# Side-chain replacements in a minibinder against a Trichonephila DEK C-terminal domain

The surface covered by this binder was mostly helical, with an exposed phenylalanine, acidic side chains on either side of it and a few arginines nearby. It belonged to a DEK C-terminal domain-containing protein from Trichonephila, possibly just one domain of the full protein. The 87-residue minibinder lay against it with two helices.

Target sequence: MYKNALKEDLIRVVEDLDGTVESTDTIAKLKTKIEKSSTFESDPDFVKTLIQNCIDERVSRNEREATLEKQKVELA

Starting binder: SDEAKEIIQEIRKLIKQLPILLRMLKREEQKEKKLKKEKKKAKSKKGKKKLEEELKKVRKLINAILKRIRKVIIIIIILIFILRQVA

Predicted starting complex, target first:
Amino acid sequence: MYKNALKEDLIRVVEDLDGTVESTDTIAKLKTKIEKSSTFESDPDFVKTLIQNCIDERVSRNEREATLEKQKVELA
Amino acid sequence: SDEAKEIIQEIRKLIKQLPILLRMLKREEQKEKKLKKEKKKAKSKKGKKKLEEELKKVRKLINAILKRIRKVIIIIIILIFILRQVA
Repeated sequence: MYKNALKEDLIRVVEDLDGTVESTDTIAKLKTKIEKSSTFESDPDFVKTLIQNCIDERVSRNEREATLEKQKVELA
Repeated sequence: SDEAKEIIQEIRKLIKQLPILLRMLKREEQKEKKLKKEKKKAKSKKGKKKLEEELKKVRKLINAILKRIRKVIIIIIILIFILRQVA
């Protein structure tokens, strides 16, 4: 479920589930908050989809930024 | 009664999820609209294919959000029915 998830992805998921994120929360604590949520209990597949979407959005954003940086270097 | 109060609290939790789901849905629908415009303007076959892959992911999430909204509404209806029996 958490393959390739970074702390920032888990923070977004906790926030989407209307949970509270503390600045001191570890990755382990964030996973616990996700797994104790009422949404996870009643619909774990939806939570899996949210996690994968957060990962995919981060990867897509990084690819777009890398492409723009390559284009800037080629134009220099 | 304690049973009725517990059911009301569960209904309130579920109702609070609906605005969050609707916000996610609106966000993804706007992302879909933007990606459709970008795909129409794309000039290369590779660029169009990458944008179509992004569109597939957005549409899958839109469908998952809609499915979750339907589940939440159905559960609320069932809980209201149970509440009438214990109140």

All structures and effects described here were computed rather than measured, with each outcome resting on how a model rated the predicted interface. Every candidate was made from the best design up to that point, called the parent, and all replacements were in the binder.

## 1. Q17N/R27A

Q17N/R27A was predicted to weaken binding. In helix 1, Asn17 only grazed target Ser38 and Thr39, as Gln17 had. Ala27 removed a positive charge from beside target Arg12 and made no lasting contact. These contacts did not explain the loss.

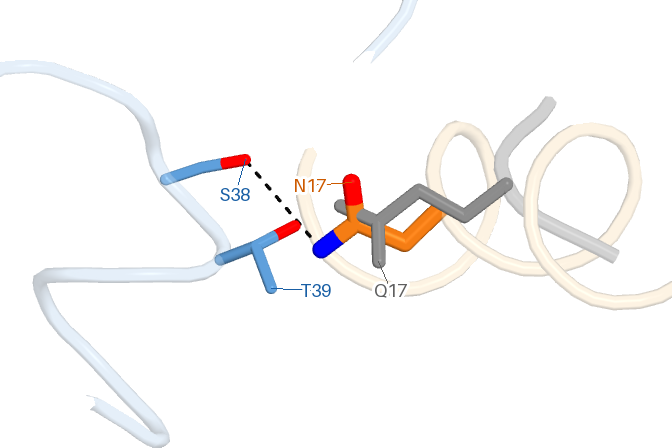
Q17N near target Ser38 and Thr39, with the old side chain gray, the new one orange and target residues blue. Dashes in these pictures mark polar contacts in a single prediction; the description keeps to bonds found in a majority of the models.

## 2. I65W/R68S

I65W/R68S was predicted to destabilize the complex severely. In the parent, both helix 2 residues rested against target Phe46, and Arg68 also hydrogen-bonded to target Ser42 and formed a salt bridge with Asp43. The candidate could not be placed reliably. Tryptophan's bulk, the missing arginine or both may have been responsible.

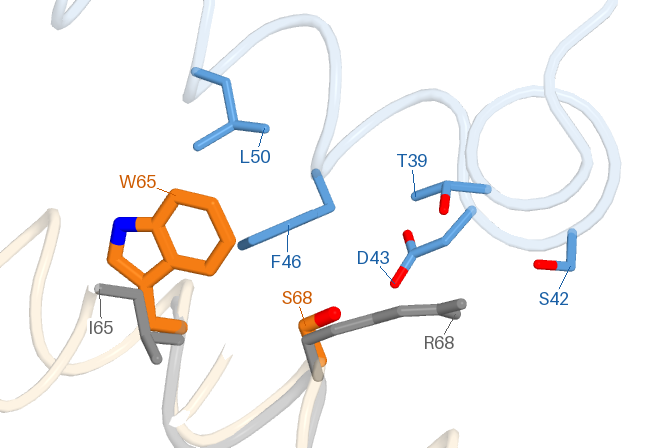
I65W/R68S laid onto the parent's pose, with target Thr39, Ser42, Asp43, Phe46 and Leu50.

## 3. E28A/K50W

E28A/K50W was predicted to be harmless but no better, so the parent stayed. Ala28 removed a negative charge near target Glu57, while Trp50 traded a salt bridge with target Glu63 for packing against Arg64. Gains and losses may have cancelled.

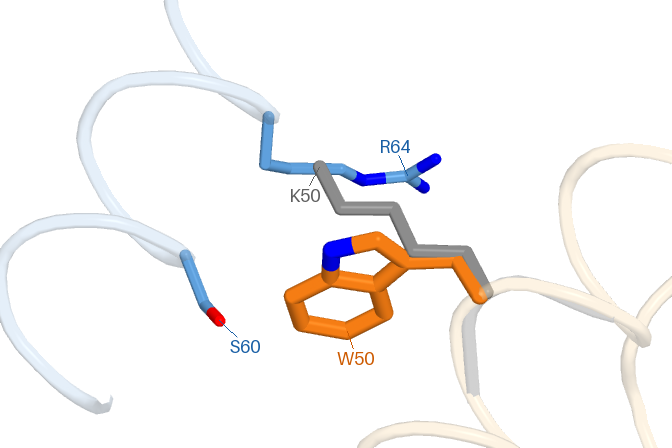
K50W with target Ser60 and Arg64, the parent laid onto the new pose.

## 4. R23P/R27L

R23P/R27L was expected to hurt. Binder Arg23 had brushed target Asp16, and Arg27 had sat near target Arg12; neither new residue kept a steady contact. Proline lacks the backbone hydrogen-bond donor that a helix needs, so it may have distorted helix 1.

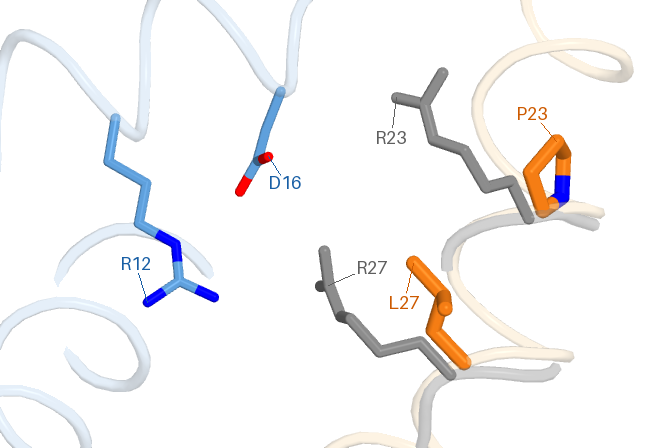
R23P/R27L beside target Arg12 and Asp16.

## 5. E54A/A64G

For E54A/A64G, the prediction was much weaker binding. Binder Glu54 had lightly touched target Ser60, and Ala64 had leaned on target Phe46, but the candidate had no dependable pose. Glycine could have loosened helix 2 and removed packing, although its effect was not isolated.

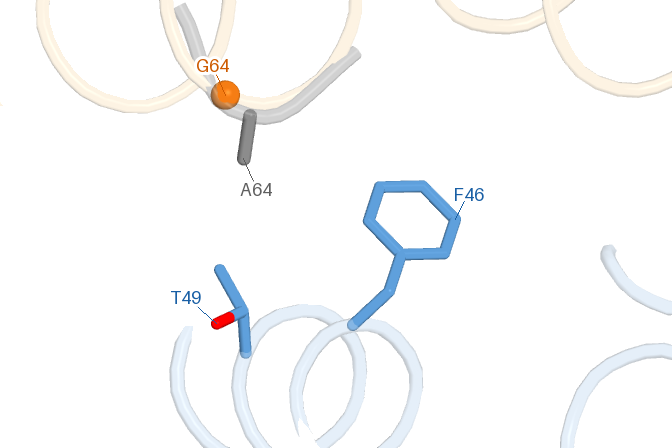
A64G beside target Phe46 and Thr49.

## 6. K57I/K71F

K57I/K71F was predicted to stabilize the complex and became the parent. In helix 2, Ile57 settled against target Asp56, which the lysine had hardly reached. Phe71 gave up a salt bridge with target Asp43 and found no steady partner.

Along binder helix 1, Lys13 gained a salt bridge to target Glu41, while Gln17 and Arg23 hydrogen-bonded to target Ser42 and the Asp16 backbone, respectively. The benefit may have come from better overall seating.

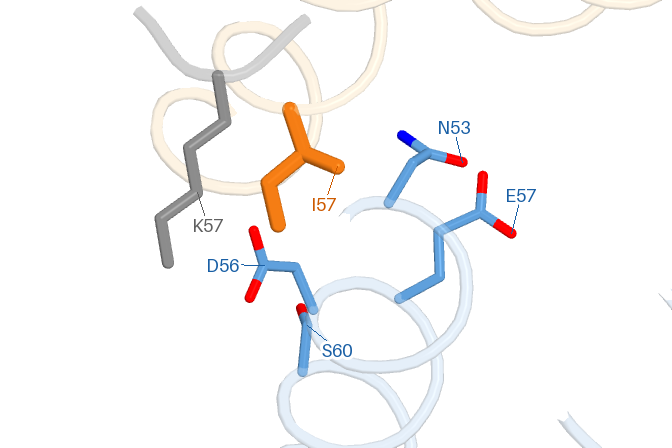
K57I among target Asn53, Asp56, Glu57 and Ser60.

## 7. I20Y/K50R

I20Y/K50R was expected neither to help nor to hurt, and was not kept. Tyr20 added a hydrogen bond to target Asp18, but binder Arg23 lost its salt bridge to the same residue, possibly offsetting it. Arg50 lay against target Arg64 without retaining the lysine's pairing with Glu63.

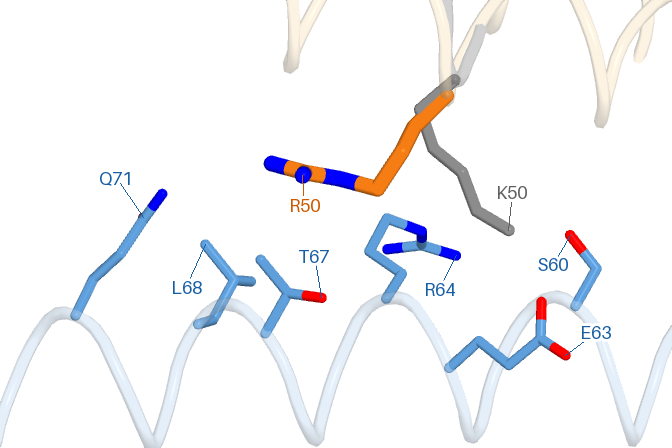
K50R with target Ser60, Glu63, Arg64, Thr67 and their neighbours.

## 8. R27P/R68E

R27P/R68E was predicted to be very harmful. Pro27 lost the salt bridge that Arg27 made with target Asp16 in this parent. Glu68 still touched target Phe46 but put a negative charge beside Asp43, and the binder shifted. Charge repulsion and a proline within helix 1 were both plausible causes.

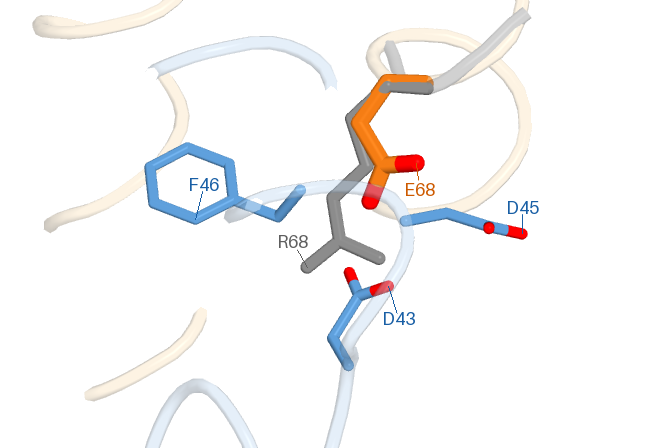
R68E with target Asp43, Asp45 and Phe46, the parent laid onto the new pose.

## 9. Q17G/E54Q

Q17G/E54Q left predicted binding about the same, and the parent stayed. Gly17 lost the hydrogen bond to target Ser42, and Gln54 lost the salt bridge to target Arg64. Binder Glu38 and Leu51 engaged that arginine instead, which may have compensated.

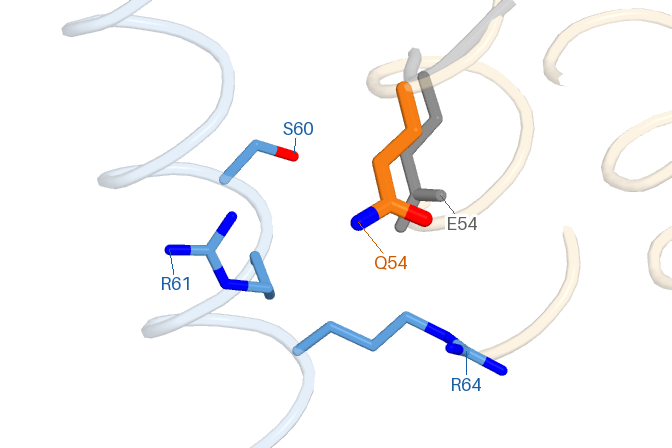
E54Q near target Ser60, Arg61 and Arg64.

## 10. R23H/R68Q

R23H/R68Q was expected to hurt badly. His23 lost the arginine's links to target Asp16 and Asp18. Gln68 stayed against target Asp43 and Phe46, but without the salt bridge or the hydrogen bond to Ser42. Packing alone apparently could not replace charge pairing, though either arginine could have accounted for the loss.

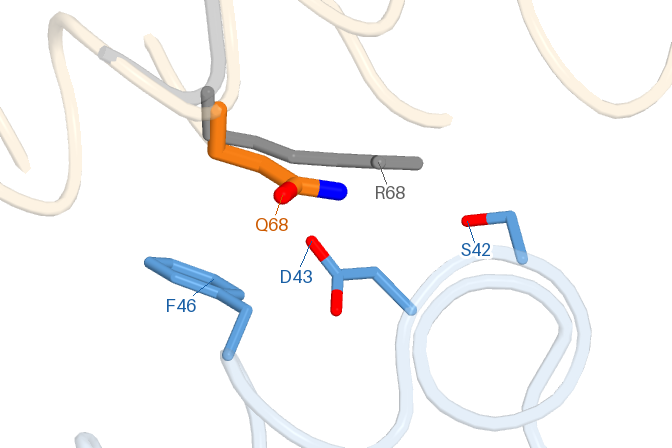
R68Q beside target Ser42, Asp43 and Phe46.

## 11. E54H/I65T

A large destabilization was predicted for E54H/I65T. Binder Glu54 had paired with target Arg64, and Ile65 had covered part of target Phe46. The new pose was too uncertain to interpret, but a smaller, polar threonine would plausibly suit that aromatic ring less well.

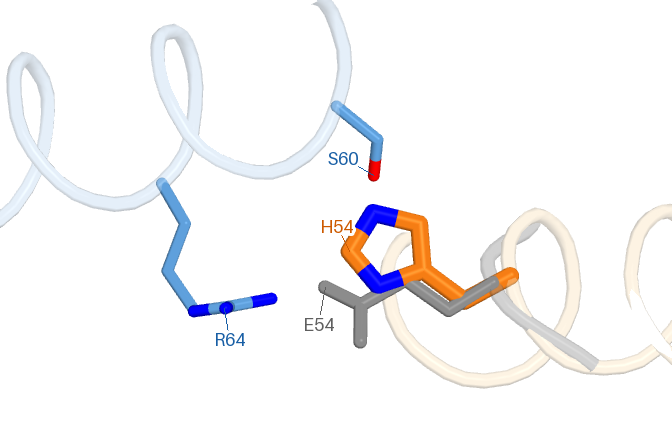
E54H laid onto the parent's pose, near target Ser60 and Arg64.

## 12. K31H/A64L

K31H/A64L was predicted to weaken binding greatly. His31 exchanged a salt bridge with target Glu57 for a hydrogen bond and packing. Leu64 pressed against target Phe46 and Thr49, which alanine had only skimmed. The contacts offered no clear reason for so large a drop; crowding by leucine was one possibility.

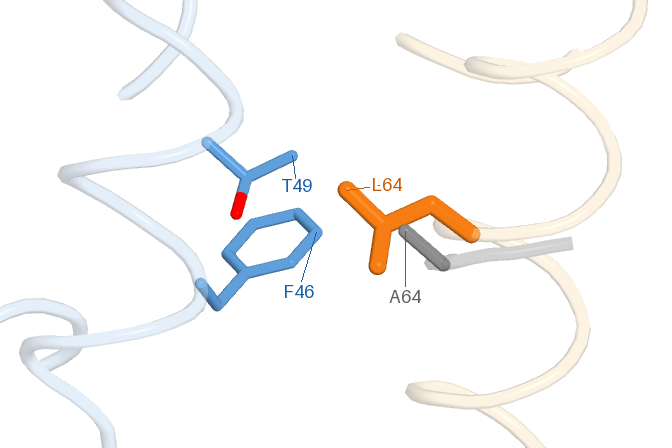
A64L beside target Phe46 and Thr49.

## 13. K50L/E53K

K50L/E53K was predicted to be helpful and was carried forward. On binder helix 2, Lys53 took over the salt bridge to target Glu63 from Lys50, replacing a glutamate that had no steady partner. Binder Leu50 nestled against target Glu63, Arg64 and Thr67. The pair seemed to preserve the charge pairing while covering the nonpolar parts of those side chains.

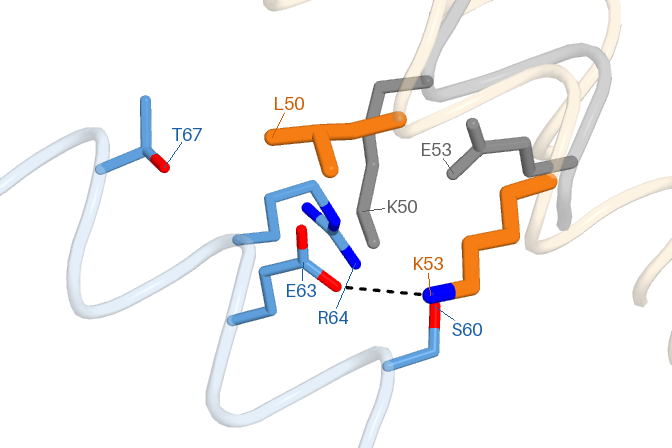
K50L/E53K with target Ser60, Glu63, Arg64 and Thr67.

## 14. I20S/L61F

I20S/L61F was predicted to strengthen binding, making it the new parent. Binder Leu61 had rested on target Asn53, whereas Phe61 spread across target Thr49, Leu50 and Asn53. Ser20 kept only a glancing contact with target Asp16 and Asp18. The ring's wider coverage was a plausible explanation, but neither replacement was tested alone.

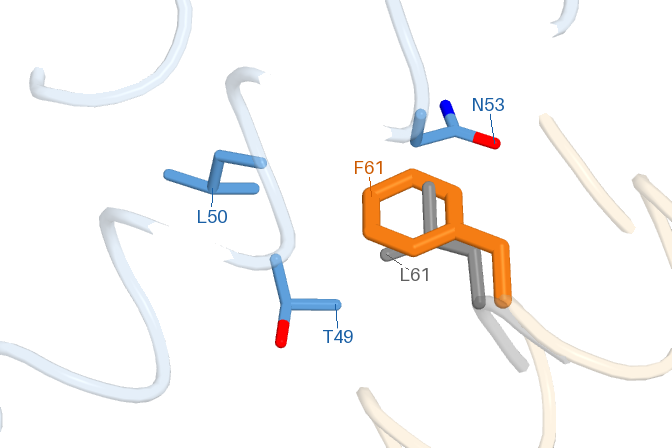
L61F beside target Thr49, Leu50 and Asn53.

## 15. K13F/I57L

K13F/I57L was predicted to destabilize the complex. Phe13 lay against target Ser38 and Glu41, where lysine had made little contact, and Leu57 met target Asp56 as isoleucine had. Elsewhere, binder Gln17 and Met24 lost their packing with target Thr39 and Leu50, so poorer seating of helix 1 may have contributed.

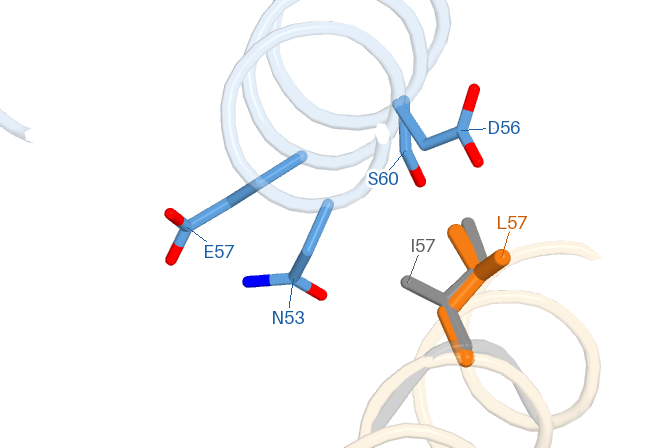
I57L among target Asn53, Asp56, Glu57 and Ser60.

## 16. R27K/G47E

R27K/G47E was predicted to be neutral and was not adopted. Lys27 reproduced the arginine's salt bridge to target Asp16, still close to Arg12, suggesting that either cation served. Glu47 reached target Leu68, a contact glycine had lacked, without evident benefit.

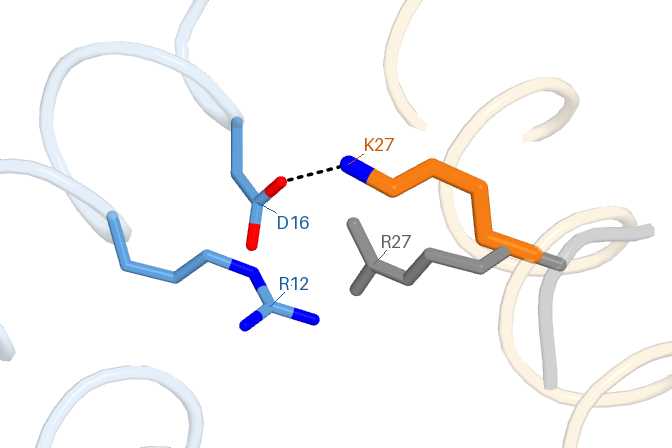
R27K beside target Arg12 and Asp16.

## 17. K13R/E54D

With K13R/E54D, predicted stability hardly changed, and the parent remained. Arg13 gained a salt bridge to target Glu41 and contact with Ser38. The shorter Asp54 hydrogen-bonded to target Ser60 instead of pairing with Arg64, so the exchanges may have balanced.

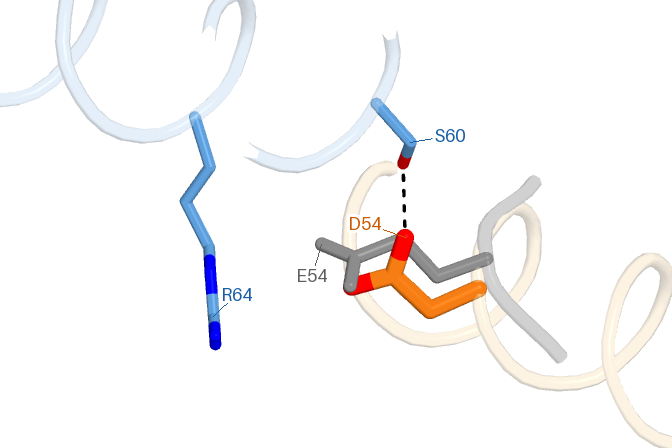
E54D near target Ser60 and Arg64.

## 18. F61L/R68P

F61L/R68P was expected to hurt severely. Leu61 kept target Asn53 but no longer covered Thr49 or Leu50. Pro68 lost the bonds to target Ser42 and Asp43, scarcely reached Phe46 and may also have bent helix 2.

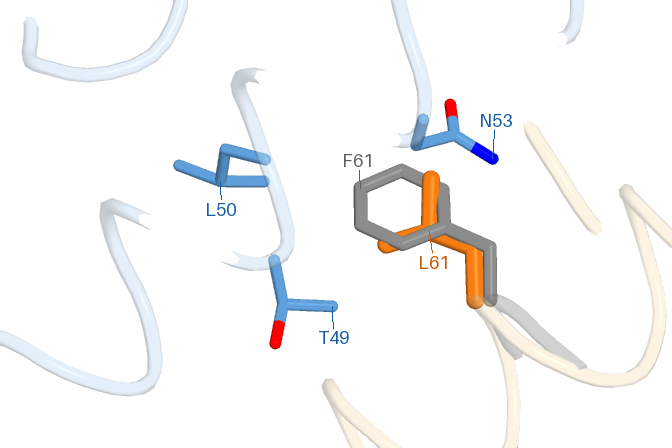
F61L beside target Thr49, Leu50 and Asn53.

## The resulting design and what the target favored

The best design was candidate 14, carrying I20S/K50L/E53K/K57I/L61F/K71F. It had a confidently modelled interface and was predicted to bind far better than the start.

Final binder: SDEAKEIIQEIRKLIKQLPSLLRMLKREEQKEKKLKKEKKKAKSKKGKKLLEKELKIVRKFINAILKRIRFVIIIIIILIFILRQVA

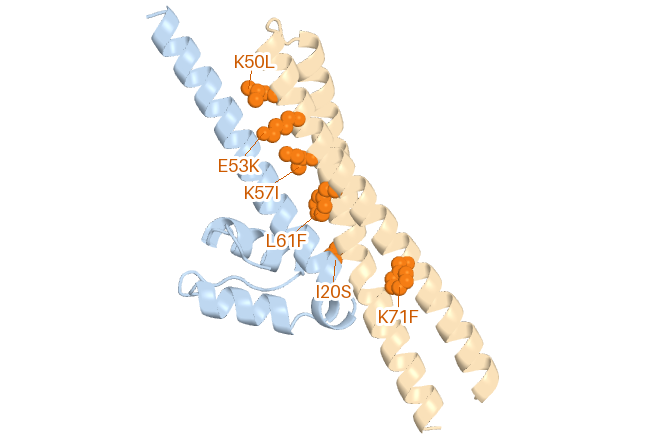
The whole final complex, with the target pale blue, the binder pale orange and side chains that differ from the start as orange spheres.

The predictions favored a nonpolar centre, with binder Leu21 and Ile65 on target Phe46, binder Met24 on target Leu50, and an aromatic ring at binder position 61. Further along helix 2, they favored Ile57 against target Asp56 and binder Leu50 against target Glu63 and Thr67. Because replacements came in pairs, these individual roles remained inferences.

Around that centre, they favored complementary charges: binder Arg68 with target Asp43, Arg23 with target Asp18, arginine or lysine at 27 with target Asp16, and Lys53 with target Glu63. Arg68 also engaged target Ser42 and Phe46, and every candidate that replaced it fared far worse. Binder Glu38 and Glu54 paired with target Arg64, though candidates with glutamine or aspartate at 54 were tolerated.

The predictions argued against prolines within the helices, a negative charge facing target Asp43, and changes to the fit around target Phe46, where candidates with glycine or leucine at binder position 64, or tryptophan or threonine at 65, were all expected to bind much more weakly.